Fitting a Minibinder to an Ascorbate-Specific PTS EIIA Component

A surface that mixes greasy and charged groups poses a problem for a binder, which must cover the first without stranding the second away from water. The ascorbate-specific PTS system EIIA component from Vagococcus offered such a site, with leucine, methionine and valine set among histidines, lysines and glutamates. All structures and binding outcomes here were computed from models, not measured.

The target sequence was: MLKDKLKDNNIIMNGVVNSWEDSITMVSQPLLEEEVIVPNYVDAMINSVKEHGPYIVIGKHLALAHARPEDGANNLGISVLKLANPIEFGNEEMDPVKLVFCLAATDSYSHLNIMKELVSLINDETRLEKLAATDSKEDFKKILFEENLNN

The 91-residue starting binder was: MEFTKEEVLDKLIELFEELFEEIKDKDDEEAFEEALEESDVVRNFRELFEEIKESDDKEKYEFAKSLFFILAERFLSDEQFRELLRAVLGR

A model of the two together, with the target as the first chain:
Amino acid sequence: MLKDKLKDNNIIMNGVVNSWEDSITMVSQPLLEEEVIVPNYVDAMINSVKEHGPYIVIGKHLALAHARPEDGANNLGISVLKLANPIEFGNEEMDPVKLVFCLAATDSYSHLNIMKELVSLINDETRLEKLAATDSKEDFKKILFEENLNN
Amino acid sequence: MEFTKEEVLDKLIELFEELFEEIKDKDDEEAFEEALEESDVVRNFRELFEEIKESDDKEKYEFAKSLFFILAERFLSDEQFRELLRAVLGR
């Protein structure tokens, strides 16, 4: 599911941001441009972290930005931002964040399947470290998708 | 007891599906709160977090909390989400 949805336009390499809020804004831009989400969805993602803390940091150095479909998701979409400089979200155990994924899903099935793929990635610490260290989009894609089990 | 991160996710999904079936017809805030207080599923959430905490793996505990928040947000209304967080993680 990640492989089908993470096209070149949905992968941002070496983004430079000054805050965790800016990282969510930056990673959401491909989905905004594709009209997968609307501007309110971006605000909702940021406000949820402000209200509930950095629960979206789901692994060592990885955050999954998302909000509810009713906050402004029109379709299934995913984007990823590899940060030029790590940034703190405020999760003591898993900061700093180096990779930010943005997920928009209109149904629970797609949302859960993407989460399962991301948890598998998080569980593969070597691959996660390689992703965070690479500078090229081509290498990023190769590392991310190199172990497609059913293919 | 050792759960893999994938087992934590699978267990949390199972518990949320069971919880959703218990509470989907609770329209009003008071009825929902009472259902949570009496829920075996809520107790099972607490037990899961205690088991992970006893493993002394702080990263896994934070991982489990993060997944719990994400799944709760997905399955529940905003009001229900806040009430469940209180019931499972603290009051």

This binder met the target mainly through helices 1 and 4. Each step made two substitutions in the baseline, the best design up to that point.

Step 1 made E62N/R74Y. Binder E62 had rested against target E93, while R74 lay on target P69 and H111 and hydrogen-bonded to the D107 backbone. Once the pair was introduced, predicted binding was about the same, and the baseline stayed. N62 hydrogen-bonded to target E93, and Y74 kept the arginine's contacts, suggesting that a ring could do similar work there.

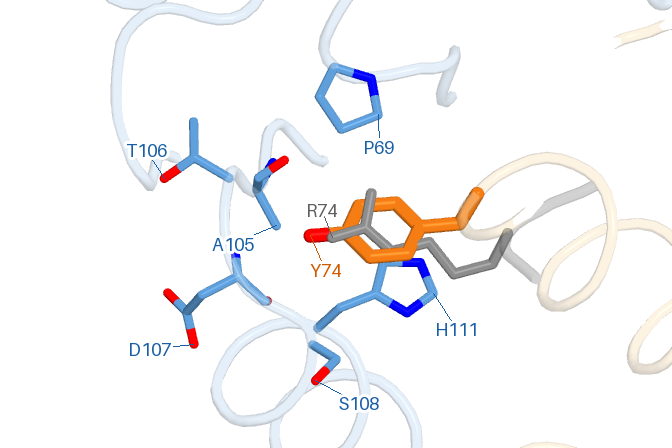
R74Y near target P69, D107 and H111, with the old side chain gray, the new one orange and target residues blue. Each close-up shows one of several predicted models, with close polar atoms joined by dashes; the discussion ignores those that don't recur across predictions.

Step 2 made E6V/S66N. Binder E6 had hydrogen-bonded to target S120, and S66 to the backbone of target Y55 and V57. The change strengthened predicted binding and became the baseline. V6 settled against target V119 and N123, N66 kept the V57 bond, and binder K5 gained a backbone hydrogen bond to N123. Valine may have suited this partly nonpolar spot, though either substitution could have been responsible.

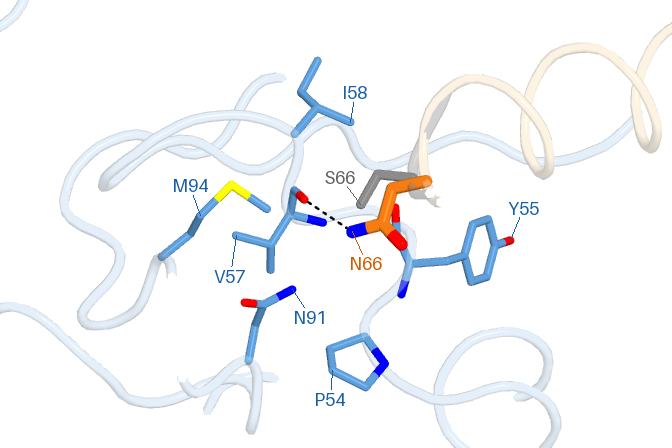
S66N beside target Y55, V57 and I58.

Step 3 made K58Y/L71R. Binder K58 had touched target E93, and L71 target M115. The modelled hold on the target loosened, and the pair was dropped. Y58 still met E93, but R71 left M115 and only grazed target H111 and L112. A charged group was probably a poor replacement for leucine on this greasy patch.

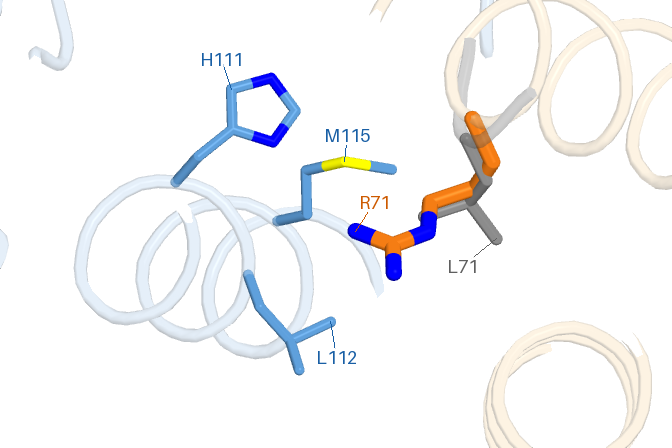
L71R near target H111, L112 and M115.

Step 4 made I13A/F69K. Binder I13 had lain against target L112 and K116, and F69 against target H52 and Y55. The variant was predicted to bind less tightly than the baseline and was set aside. A13 reached only L112 and K69 only Y55, so lost nonpolar coverage at either position could explain the decline.

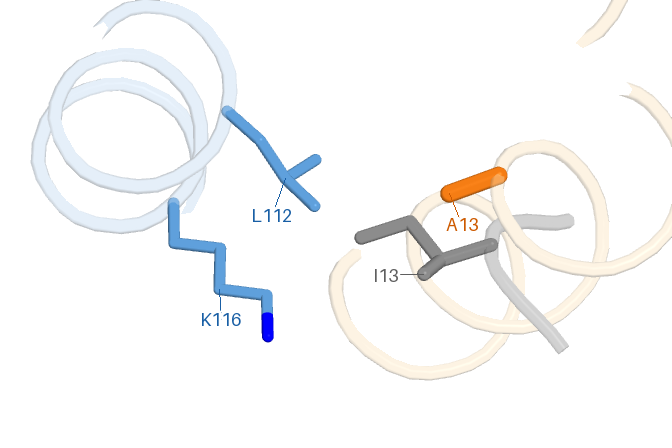
I13A beside target L112 and K116.

Step 5 made K5L/L67R. Binder K5 had contacted target I122 and N123, and L67 target V119. The predicted effect was strongly unfavorable, and the baseline stood. No reliable bound arrangement emerged, so new contacts could not be read. Burying arginine beside V119 was a plausible cause, but K5L could not be excluded.

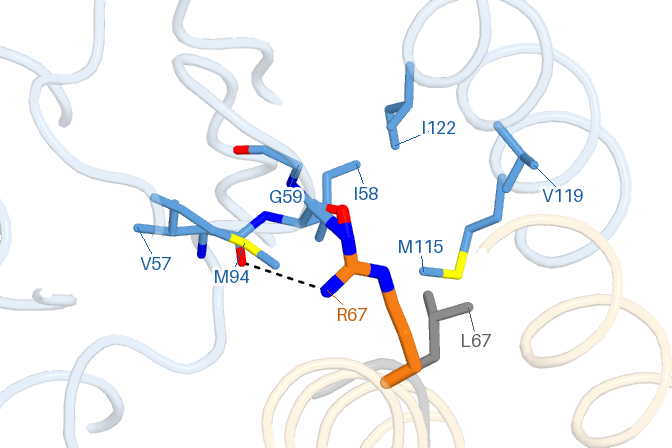
L67R among target I58, M115, V119 and I122.

Step 6 made E62D/E73A. Binder E62 had touched target E93, and E73 had hydrogen-bonded to target S48 and Y55. The pair was classed as reducing predicted affinity and was discarded. D62 stayed against E93. A73 kept its backbone bond to target R68 but could make neither side-chain bond, which was the likelier cost.

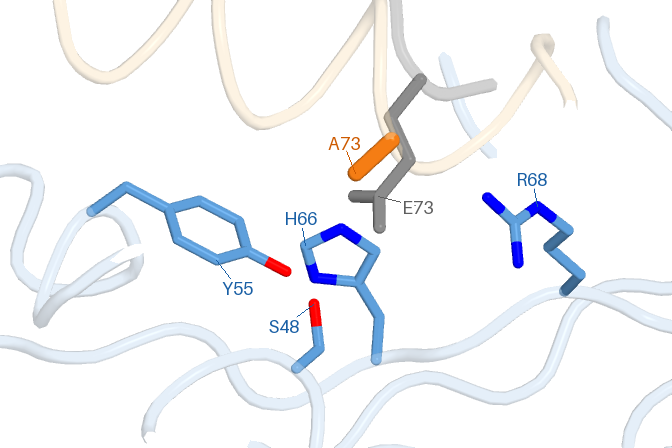
E73A near target S48, Y55 and R68.

Step 7 made I70R/E73M. Binder I70 had nestled against target Y55, H66 and M115, near the polar contacts of E73. With these substitutions in place, the design became a weaker binder in the model and was not kept. R70 hydrogen-bonded to target H66 and the L64 backbone, while M73 lay on target H52 and Y55. The new bonds perhaps failed to repay the burial of a bulky charge and the loss of the glutamate's bonds.

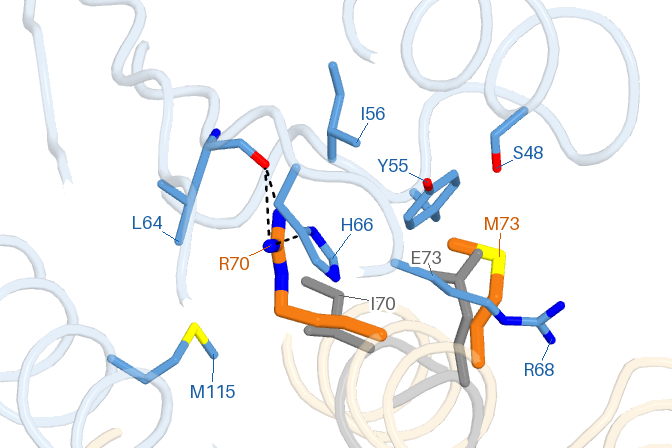
I70R/E73M among target Y55, L64, H66 and M115.

Step 8 made I70S/E73Y, replacing the same isoleucine by target H66 and glutamate by target S48. This change boosted predicted binding and became the baseline. S70 made a backbone hydrogen bond to H66, and Y73 spread over target S48, A67 and R68. Binder E62 and R74 also gained hydrogen bonds to target N91 and H111, respectively. A small residue beside a broad ring may have let the helix seat better, although neither was tested alone.

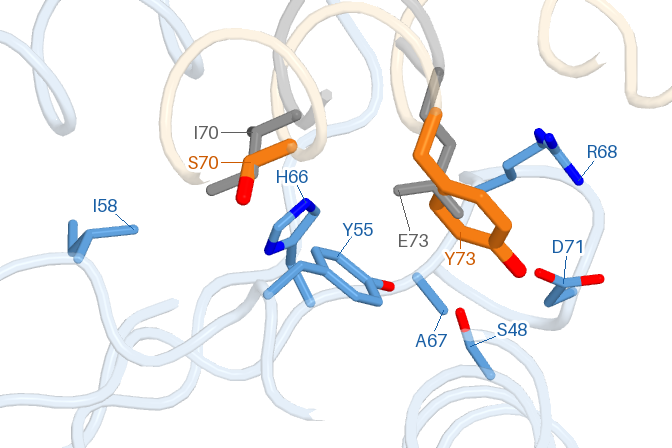
I70S/E73Y near target S48, H66, A67 and R68.

Step 9 made L9Y/L67I. Binder L9 had touched target K116 and V119, and L67 target M115 and V119. The predicted hold tightened, and both substitutions were carried forward. Y9 lay along target M115, K116 and V119 and hydrogen-bonded to the L112 backbone. I67 shifted to target I58, and binder D10 formed a salt bridge with K116. Tyrosine plausibly helped by combining a nonpolar face with a polar tip, though I67 may have contributed.

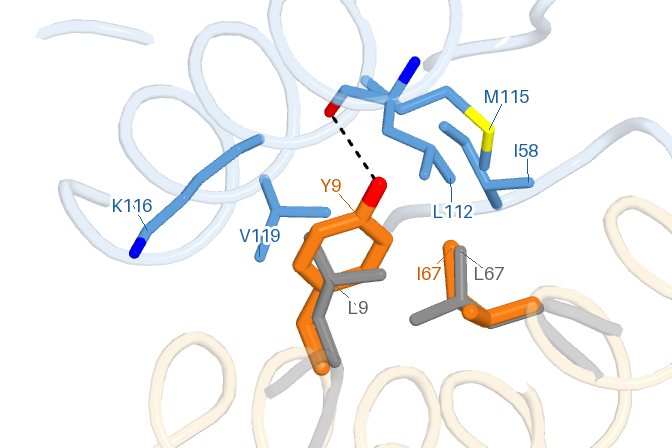
L9Y/L67I among target I58, L112, M115, K116 and V119.

Step 10 made F63M/R74H. Binder F63 had rested on target V119, and R74 had hydrogen-bonded to target H111 and the A105 backbone. The modelled complex was far weaker than the baseline, and the pair was rejected. H74 made neither bond, M63 moved toward target M94 and I122, and binder K5 lost its contacts. Histidine's shorter reach or the loss of the phenyl ring could have unsettled the fit.

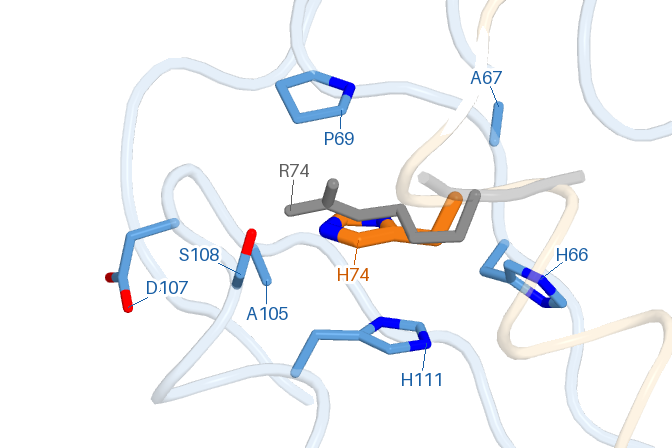
R74H near target P69, A105 and H111.

Step 11 made E59L/L76F. Binder E59 had touched target K60 while lying near the like charge of target E125, and L76 had made a backbone bond to target R68. The predicted effect was essentially nil, leaving the baseline in place. L59 moved to target E93, perhaps trading relief from repulsion for loss of the lysine contact. F76 kept the backbone bond, which needed no particular side chain.

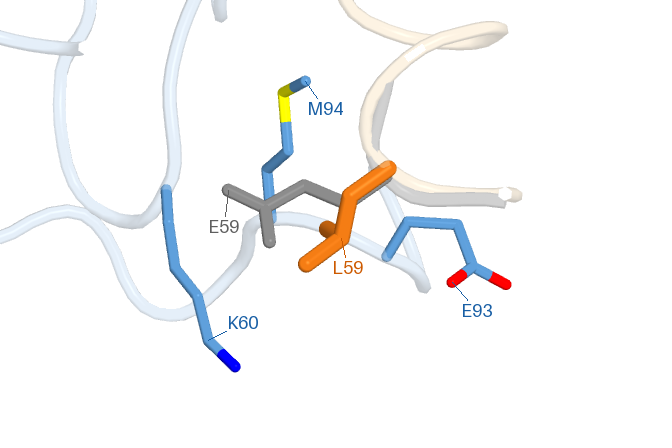
L59 from the E59L substitution near target K60, E93 and M94.

Step 12 made F81E/R82H in helix 5. Binder F81 had leaned on target H52, and R82 had formed a salt bridge with target E51. The pair proved affinity-reducing in the prediction and was dropped. E81 paired with target R68, but H82 found no lasting partner. The new salt bridge apparently did not replace the old one and the ring contact together.

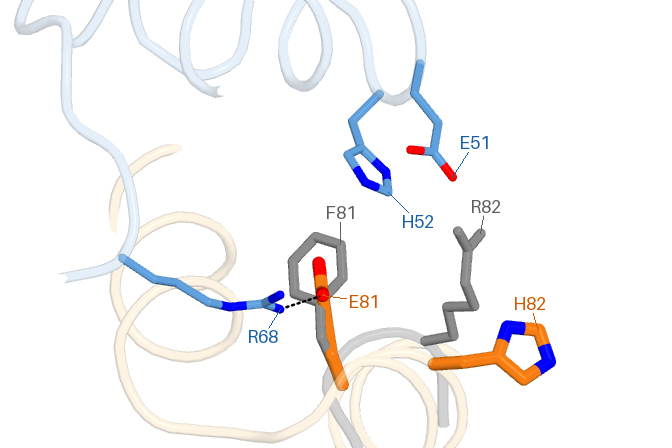
F81E/R82H near target E51, H52 and R68.

Step 13 made E59L/E62D. Binder E59 had lain by target K60, while E62 hydrogen-bonded to target N91 and touched E93 and M94. After this change, predicted binding was neither clearly tighter nor weaker, so the baseline remained. L59 met target E93 and M94, and the shorter D62 still reached N91. This tolerance of aspartate also pointed to E73A as the liability in step 6, albeit on a different baseline.

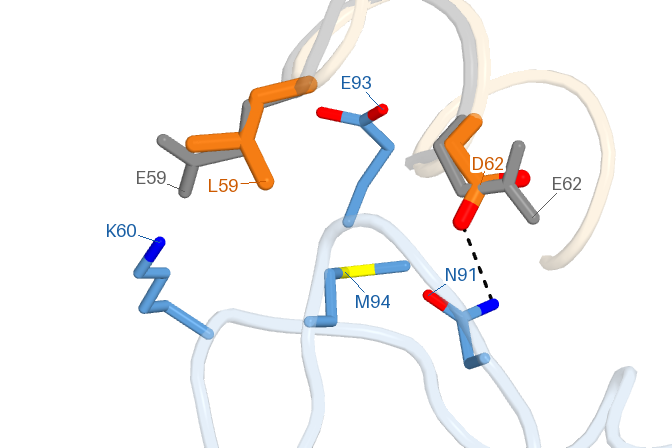
E59L/E62D near target K60, N91, E93 and M94.

Step 14 made F75Q/L76I. Binder F75 had covered target S108, H111 and L112, and L76 had bonded to target R68 through its backbone. The change sharply reduced predicted binding and was not adopted. The model could not place the binder with confidence. Losing the aromatic cover was a reasonable suspect, though a branched isoleucine might also have distorted the loop.

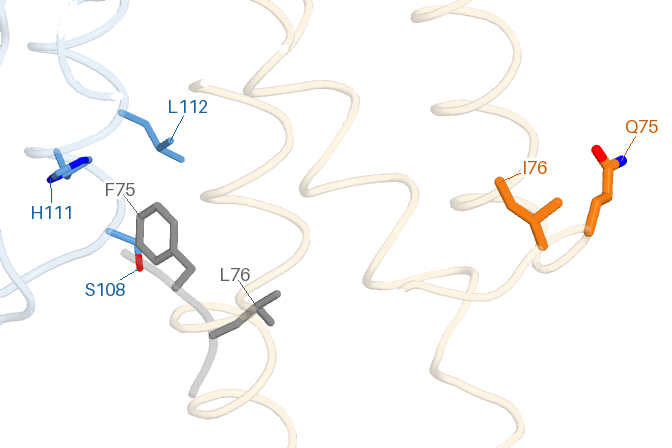
F75Q/L76I, overlaid on the earlier design's pose, near target S108, H111 and L112.

Step 15 made F63W/N66F. Binder F63 had touched target V119, and N66 had rested on target Y55 and hydrogen-bonded to the V57 backbone. The modelled hold loosened greatly, and the baseline was retained. W63 added target I58, and F66 reached target I56, I58, L64, H66 and M115, but the V57 bond vanished, as did binder K5's bond to N123. The larger rings may have crowded the interface and left a backbone group unpaired.

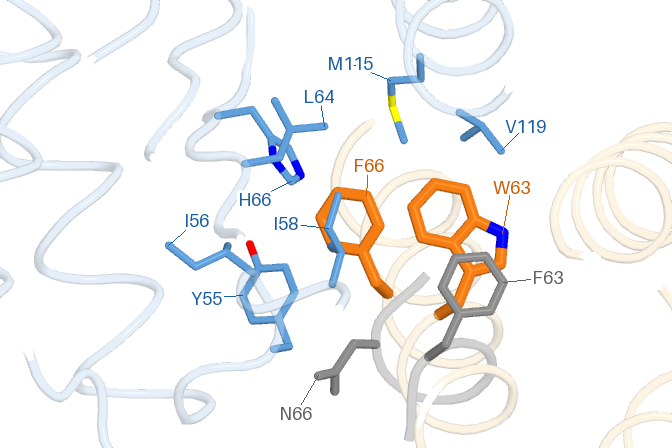
F63W/N66F among target I56, I58, H66, M115 and V119.

The best design was therefore that of step 9, carrying E6V/L9Y/S66N/L67I/I70S/E73Y. It had a confidently modelled interface and was predicted to bind far better than the starting binder.

Its sequence was: MEFTKVEVYDKLIELFEELFEEIKDKDDEEAFEEALEESDVVRNFRELFEEIKESDDKEKYEFAKNIFFSLAYRFLSDEQFRELLRAVLGR

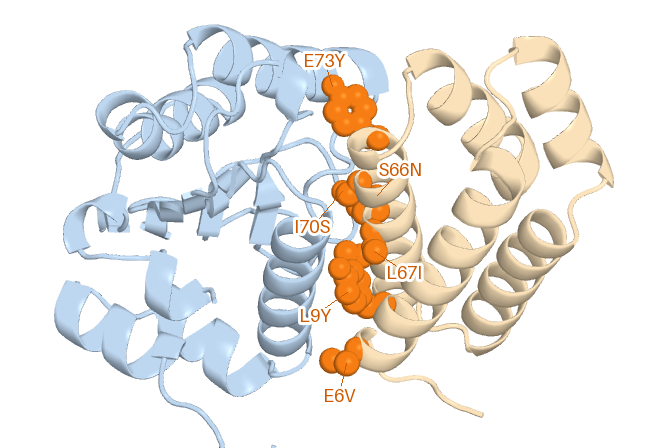
The final complex, with the target pale blue, the binder pale orange and side chains that differ from the start as orange spheres.

Although paired substitutions left individual roles uncertain, the predictions favored nonpolar cover for target I58, L112, M115 and V119, supplied by binder V6, Y9, I13, F63, I67, L71 and F75. On helix 4, they favored a modest polar residue at 66 to meet the target backbone, a small residue at 70 paired with tyrosine at 73, and a long or broad side chain at 74. Binder F69, F81 and the salt bridge from R82 to target E51 appeared worth keeping, while binder positions 59 and 62 tolerated the changes tried in most settings. The predictions argued against arginine at binder positions 67, 70 or 71, against stripping away nonpolar cover, and against enlarging 63 and 66 together.